# Interface swaps in a minibinder against a VOC domain-containing protein

The target was a VOC domain-containing protein: MSLFITCPVESVERATAFYTALGWTLNTEMSDHNVSCFAIAPEQYVMLGSREMYASVGGVEELIGGPQTPSKVTVSFNLSSREAVDELVDRAGAAGGRIGDTDDYPFMYQRQFDDPDGYHYSPFWMKADADPTA

The starting minibinder was: SRKAFVKIVRKYPKSEFLRDILDFAAKNKGDKRAIYNARQGLLFFANAYGVDEKVILEFLKDFLKKGMSVDDYFSYLLN

In silico complex, binder last:
Amino acid sequence: MSLFITCPVESVERATAFYTALGWTLNTEMSDHNVSCFAIAPEQYVMLGSREMYASVGGVEELIGGPQTPSKVTVSFNLSSREAVDELVDRAGAAGGRIGDTDDYPFMYQRQFDDPDGYHYSPFWMKADADPTA
Amino acid sequence: SRKAFVKIVRKYPKSEFLRDILDFAAKNKGDKRAIYNARQGLLFFANAYGVDEKVILEFLKDFLKKGMSVDDYFSYLLN
């Protein structure tokens, strides 16, 4: 199963620069002037599109915010380590995103950031057992 | 159901991940953000280890209602 998260943005060019700086992979086959497609993971994509592109997939968005604009959606995904979480969030901040809260629990490490258009992300690391039955 | 809760404890009695989540939830009872994240940890546990999501959340609710330590709750279920 494939997942596509389609986000209207004020500038496809600016969004492309931000997501490239995160270190995510641009899928050139699925990108053009009106949309950039970035893989978060195998078969899991974020599409950063113009209002025109968003309308072509049945969406309507008249107001696109900035990093202080509350997001209607949070995209959460697990990473393999505390260091991977920190590296991603620090890259987001350096690229012009807004760094949010940190949660450091005994079972989970989680951070927050917003992209330049106000879309909210929550990468986390779960401290799962190697063998839960041992 | 109680039988389902017993199955969890019999299969995962030494899971530090499960125990850490339960202990954290008990110590932070009333903190909405902490409980939300404890629930997310349990949903991760359920999906990773093949436990029904409704069952694991009912397990948390029962554990918090009993007001026991993790060790006492596991002992209670197994006896």
């Amino acid at each position: 199963m494939s997942l596509f998260i389609t986000c209207p943005v004020e500038s496809v060019e600016r969004a492309t620069a931000f997501y490239t700086a995160l270190g995510w992979t641009l899928n050139t086959e699925m990108s053009d002037h009106n949309v950039s497609c970035f893989a978060i993971a195998p078969e899991q994509y974020v599409m950063l599109g113009s209002r025109e592109m968003y309308a072509s997939v049945g969406g309507v968005e008249e107001l696109i915010g900035g990093p202080q604009t509350p997001s209607k959606v949070t995209v959460s995904f697990n990473l393999s380590s505390r260091e991977a979480v920190d590296e991603l969030v620090d890259r987001a901040g350096a690229a012009g995103g807004r760094i949010g809260d940190t949660d450091d629990y005994p079972f989970m490490y989680q951070r927050q950031f917003d992209d330049p258009d106000g879309y909210h992300y929550s990468p986390f690391w779960m401290k799962a057992d190697a063998d839960p039955t041992a | 159901s109680r039988k389902a809760f017993v199955k969890i404890v019999r299969k995962y009695p030494k899971s530090e991940f499960l125990r850490d989540i339960l202990d954290f939830a008990a110590k932070n009872k009333g903190d909405k953000r902490a409980i939300y994240n404890a629930r997310q940890g349990l949903l991760f546990f359920a999906n990773a280890y093949g436990v029904d999501e409704k069952v694991i959340l009912e397990f948390l609710k029962d554990f918090l209602k009993k007001g026991m330590s993790v060790d006492d709750y596991f002992s209670y279920l197994l006896n």

All structures and binding outcomes described here were computed, and none was measured.

## The binder's loop and neighbouring helices

With methionine in place of Tyr12, arginine in place of Ser15 and tyrosine in place of Phe17, the binder's predicted association with the target deteriorated. Loop position 12 lost its packing on target Pro132 and Thr133, and positions 15 to 17 lost their hydrogen bonds to target Asp129. No single swap could be blamed, and the starting design remained the running best.

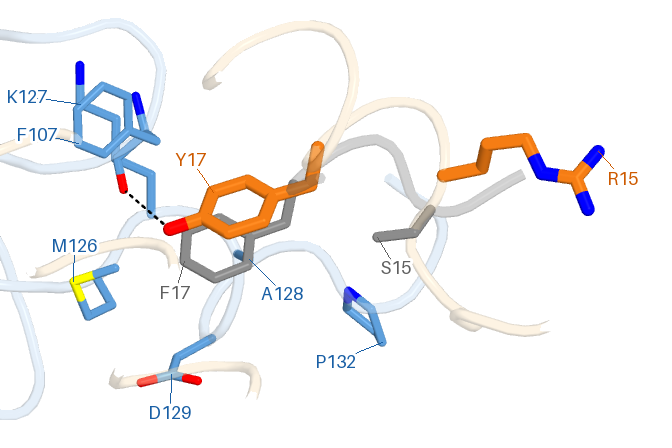
Tyrosine in place of binder Phe17 and arginine in place of Ser15, with old side chains gray, new ones orange and target residues, including Phe107, Met126 and Asp129, blue. Only one of the repeated predictions is pictured each time, with dashes for its possible hydrogen bonds; the discussion ignores those that don't recur across predictions.

A design with methionine in place of Tyr12, leucine in place of Phe17 and phenylalanine in place of Gly41 was expected to come out far behind the running best. Binder Phe17, on helix 2, had rested against target Phe107 and Met126, which Gly41 only grazed. The variant could not be placed reliably, leaving the cause unresolved.

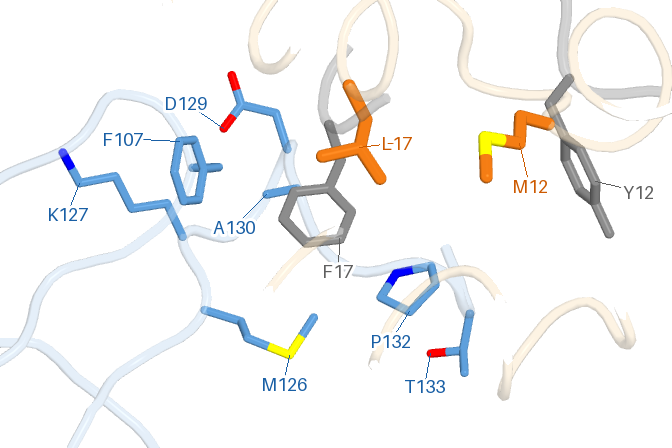
Leucine in place of binder Phe17 and methionine in place of Tyr12, with target Phe107, Met126 and Pro132.

The sequence containing methionine in place of Gln40 was predicted to bind more tightly and became the running best. On helix 3, glutamine had brushed only target Met126, whereas methionine also reached lightly to Gln110 and Phe124. A flexible, nonpolar side chain plausibly suited this largely hydrophobic strand surface. Binder Tyr49 also gained packing and further hydrogen bonding with target Asp129.

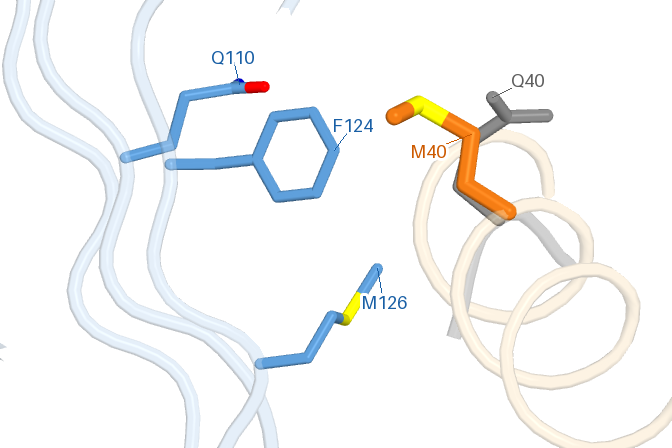
Methionine in place of binder Gln40, with target Gln110, Phe124 and Met126.

## The target's C-terminal tail

For glutamine in place of Lys14, modelled binding persisted essentially unchanged, and the swap was not kept. The binder's loop gave up its packing on target Ala134, suggesting that this contact at the chain's end contributed little.

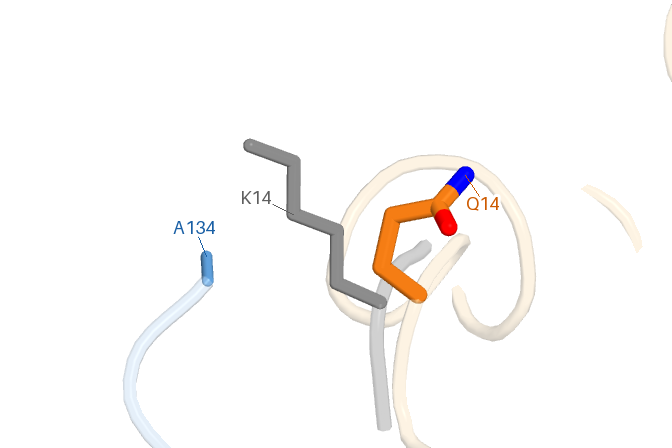
Glutamine in place of binder Lys14, with target Ala134.

The predicted outcome of asparagine in place of Tyr49 was no real change in binding. The shorter side chain still met target Pro132 but lost its hydrogen bonds and packing with Asp129, which therefore seemed dispensable. The running best retained tyrosine.

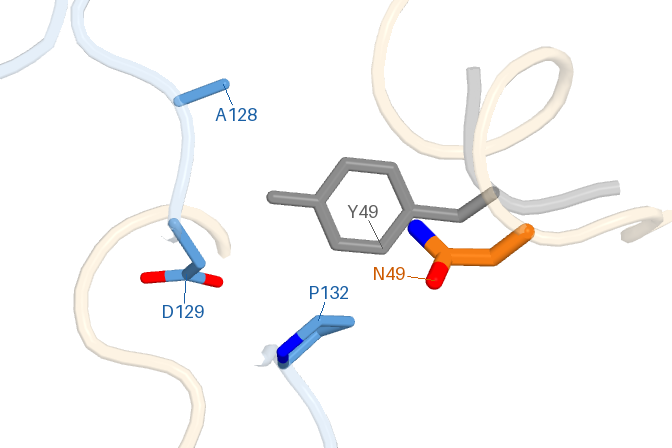
Asparagine in place of binder Tyr49, with target Ala128, Asp129 and Pro132.

## Around target Phe107 and Met126

With threonine in place of Ile21, the computed association weakened. Both residues lay against target Phe107, although the smaller, more polar threonine may have covered the ring less well. Binder Tyr49 also lost its hold on target Asp129, but a similar loss had been tolerated in the previous round. Isoleucine stayed.

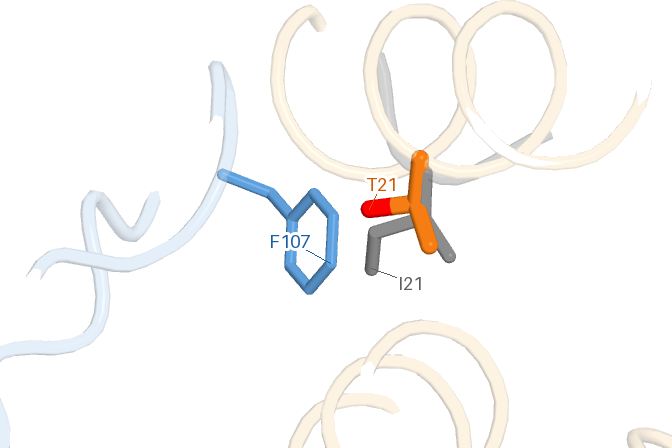
Threonine in place of binder Ile21, with target Phe107.

Glutamine in place of Glu16, glycine in place of Phe17 and asparagine in place of Ile21 were together expected to leave the binder far behind the running best. No dependable complex emerged. The swaps removed nonpolar side chains that had covered target Phe107 and Met126, and glycine may have destabilised helix 2, but these effects could not be separated.

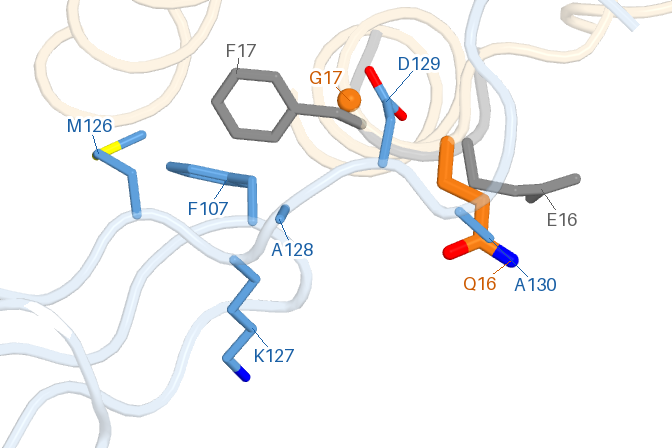
Glycine in place of binder Phe17 and glutamine in place of Glu16, with target Phe107, Met126 and Asp129.

The sequence containing histidine in place of Asn37, glutamate in place of Gly41 and leucine in place of Phe44 bound far more loosely in the prediction and was discarded. Binder Asn37 had hydrogen-bonded to target Tyr105, and binder Phe44 had leaned on target Asn78 and Met126. The new arrangement was uncertain, although a charge beside target Phe107 and Met126 was one possible liability.

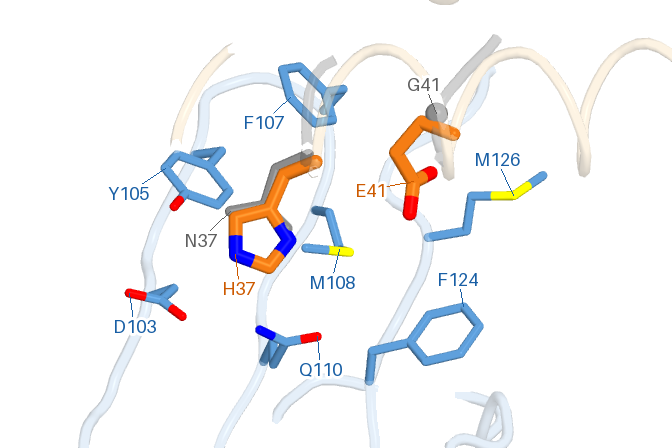
Histidine in place of binder Asn37 and glutamate in place of Gly41, with target Tyr105, Phe107, Met108 and Met126.

## The target's tail and Phe107 loop

With valine in place of Lys14, predicted binding stayed level with the running best, which kept its lysine. Valine preserved the contact with target Ala134. Elsewhere, binder Ser15 gained packing on target Pro132, while binder Tyr49 lost part of its interaction with target Asp129.

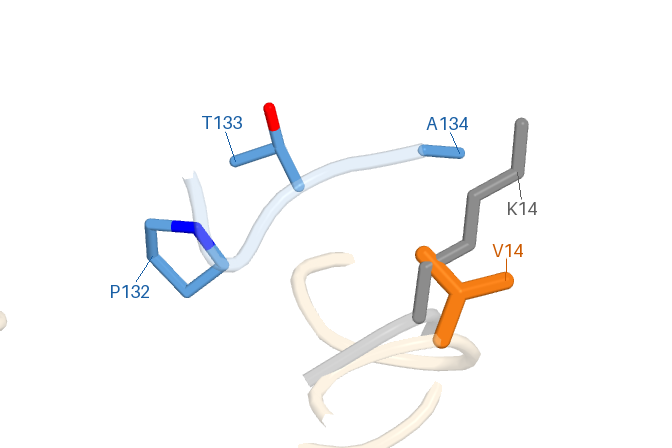
Valine in place of binder Lys14, with target Pro132, Thr133 and Ala134.

The computed outcome of glycine in place of Ala38 was no appreciable change in binding. Either residue only skimmed target Phe107, so the methyl group apparently added little. The swap was not carried forward.

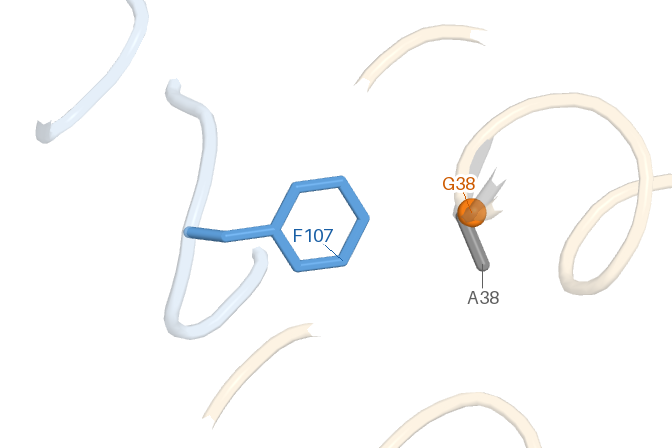
Glycine in place of binder Ala38, with target Phe107.

With glutamate in place of Ile21, the predicted association deteriorated sharply, and isoleucine was retained. The variant had no trustworthy position on the target. Setting a carboxylate against target Phe107, where isoleucine had packed, would probably have stripped water from the charge without compensation.

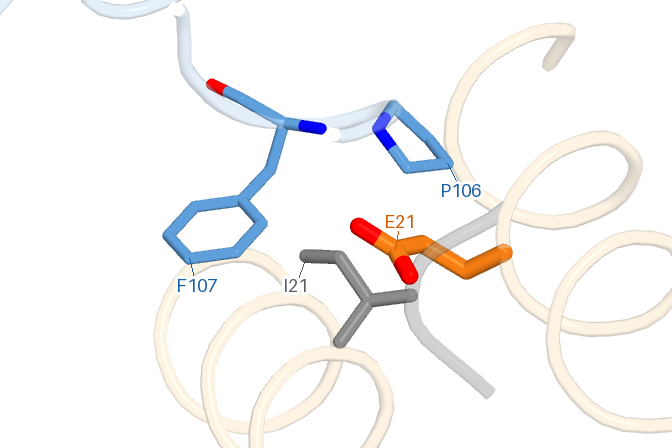
Glutamate in place of binder Ile21, with target Pro106 and Phe107.

A design with glutamate in place of Lys11, tyrosine in place of Phe17 and arginine in place of Tyr49 was expected to trail the running best. Binder Tyr17 stayed on target Phe107 and Met126 but lost Lys127, Ala128 and Asp129. Binder Glu11 made no lasting contact, and Arg49 merely grazed target Ala134. Binder Tyr12 and Ser15 also lost contacts, suggesting a broad release of the target's tail.

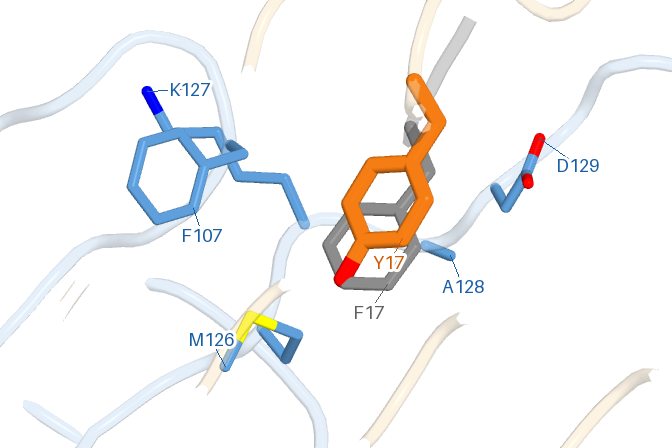
Tyrosine in place of binder Phe17, with target Phe107 and Met126 through Asp129.

## Helix 3 against the target's strands

The sequence containing tyrosine in place of Phe44 was predicted to bind about as tightly as the running best and was not adopted. The ring left target Asn78 but remained on Met126, perhaps the more important partner.

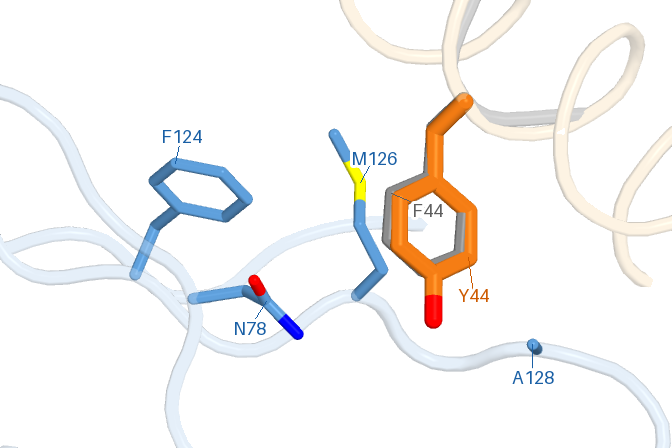
Tyrosine in place of binder Phe44, with target Asn78, Phe124 and Met126.

For glycine in place of Met40, modelled binding declined relative to the running best. The light contacts with target Gln110 and Phe124 disappeared, leaving only a glancing one with Met126. This supported the inference that methionine's reach was useful.

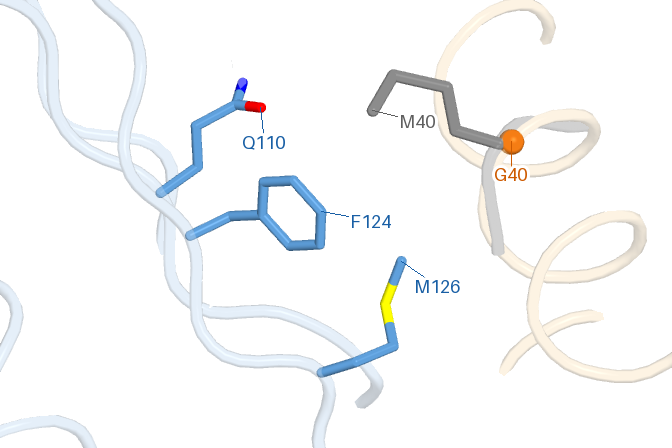
Glycine in place of binder Met40, with target Gln110, Phe124 and Met126.

The predicted outcome of glutamate in place of Lys11, tryptophan in place of Lys14 and tryptophan in place of Met40 was a large loss of binding. Binder Trp40 pressed against target Ser76, Met108 and Phe124, but positions 11 and 14 disengaged, and binder Tyr12 lost target Pro132. The bulky indole may have shifted the binder, although this round did not isolate it. All three swaps were dropped.

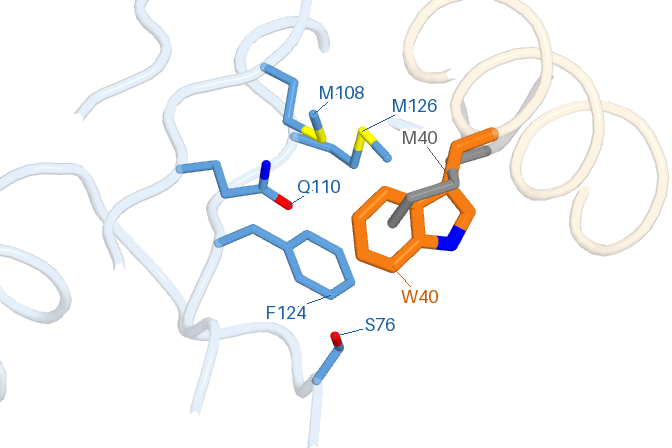
Tryptophan in place of binder Met40, with target Ser76, Met108 and Phe124.

## Around target Tyr105 and Phe107

With tryptophan in place of Ile21, the modelled association weakened greatly, and the running best stood. No reliable bound arrangement was found. The space that isoleucine had occupied beside target Phe107 was probably too small for an indole.

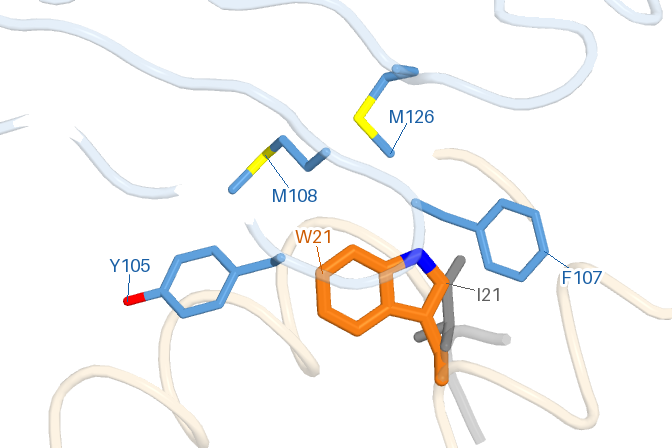
Tryptophan in place of binder Ile21, with target Tyr105, Phe107 and Met108.

A design with lysine in place of Glu16, lysine in place of Arg33 and tyrosine in place of Asn37 was expected to come out ahead of the running best, and all three swaps were kept. Binder Tyr37 still packed against target Tyr105 and Met108, and traded the hydrogen bond with Tyr105 for packing and a hydrogen bond with Gln110. Binder Lys33 kept the salt bridge to target Asp103 but not Asp101, while binder Lys16 preserved the backbone hydrogen bond to target Asp129. Tyrosine's longer reach offered a plausible explanation, but it was never tried alone.

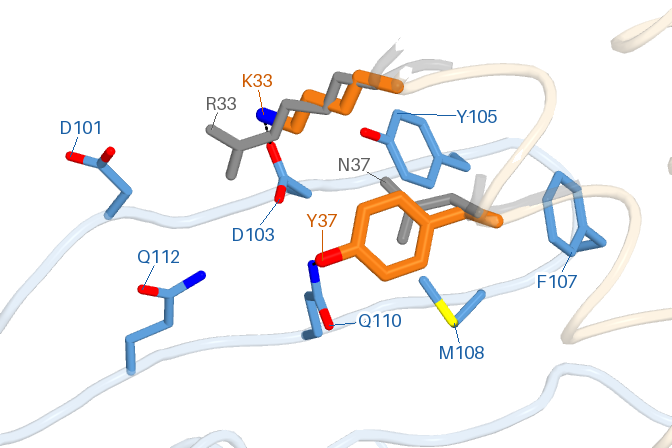
Tyrosine in place of binder Asn37 and lysine in place of Arg33, with target Asp103, Tyr105, Met108 and Gln110.

## The interface as a whole

The overall best design carried Lys16, Lys33, Tyr37 and Met40. Its interface was confidently modelled, and its predicted binding far exceeded that of the starting design.

Its sequence was: SRKAFVKIVRKYPKSKFLRDILDFAAKNKGDKKAIYYARMGLLFFANAYGVDEKVILEFLKDFLKKGMSVDDYFSYLLN

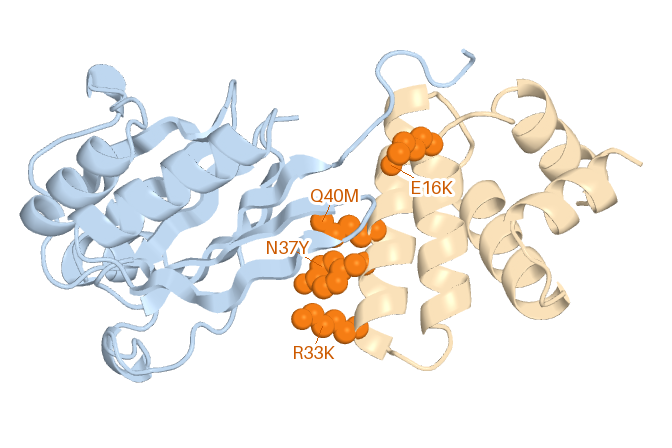
The final complex, with the target pale blue, the binder pale orange and side chains that differ from the start as orange spheres.

The predictions favored a closely fitted hydrophobic centre, with binder Phe17, Ile21 and Phe24 around target Phe107, and binder Met40 and an aromatic residue at 44 over target Met126. Position 21 preferred a medium-sized nonpolar side chain, and position 40 a long, flexible one. Beside this centre, the favored combination set binder Tyr37 against target Tyr105, Met108 and Gln110, with a positive charge at 33 facing target Asp103. Binder Tyr12 and hydrogen bonds from positions 15 to 17 held the target's tail, whereas positions 14, 38 and 49 tolerated the single swaps tried.

The predictions disfavored polar, charged or oversized residues at binder position 21 and glycine at 40. Designs that replaced Phe17, enlarged Gly41 or put tryptophan at 40 also all fell behind, although each carried other swaps as well.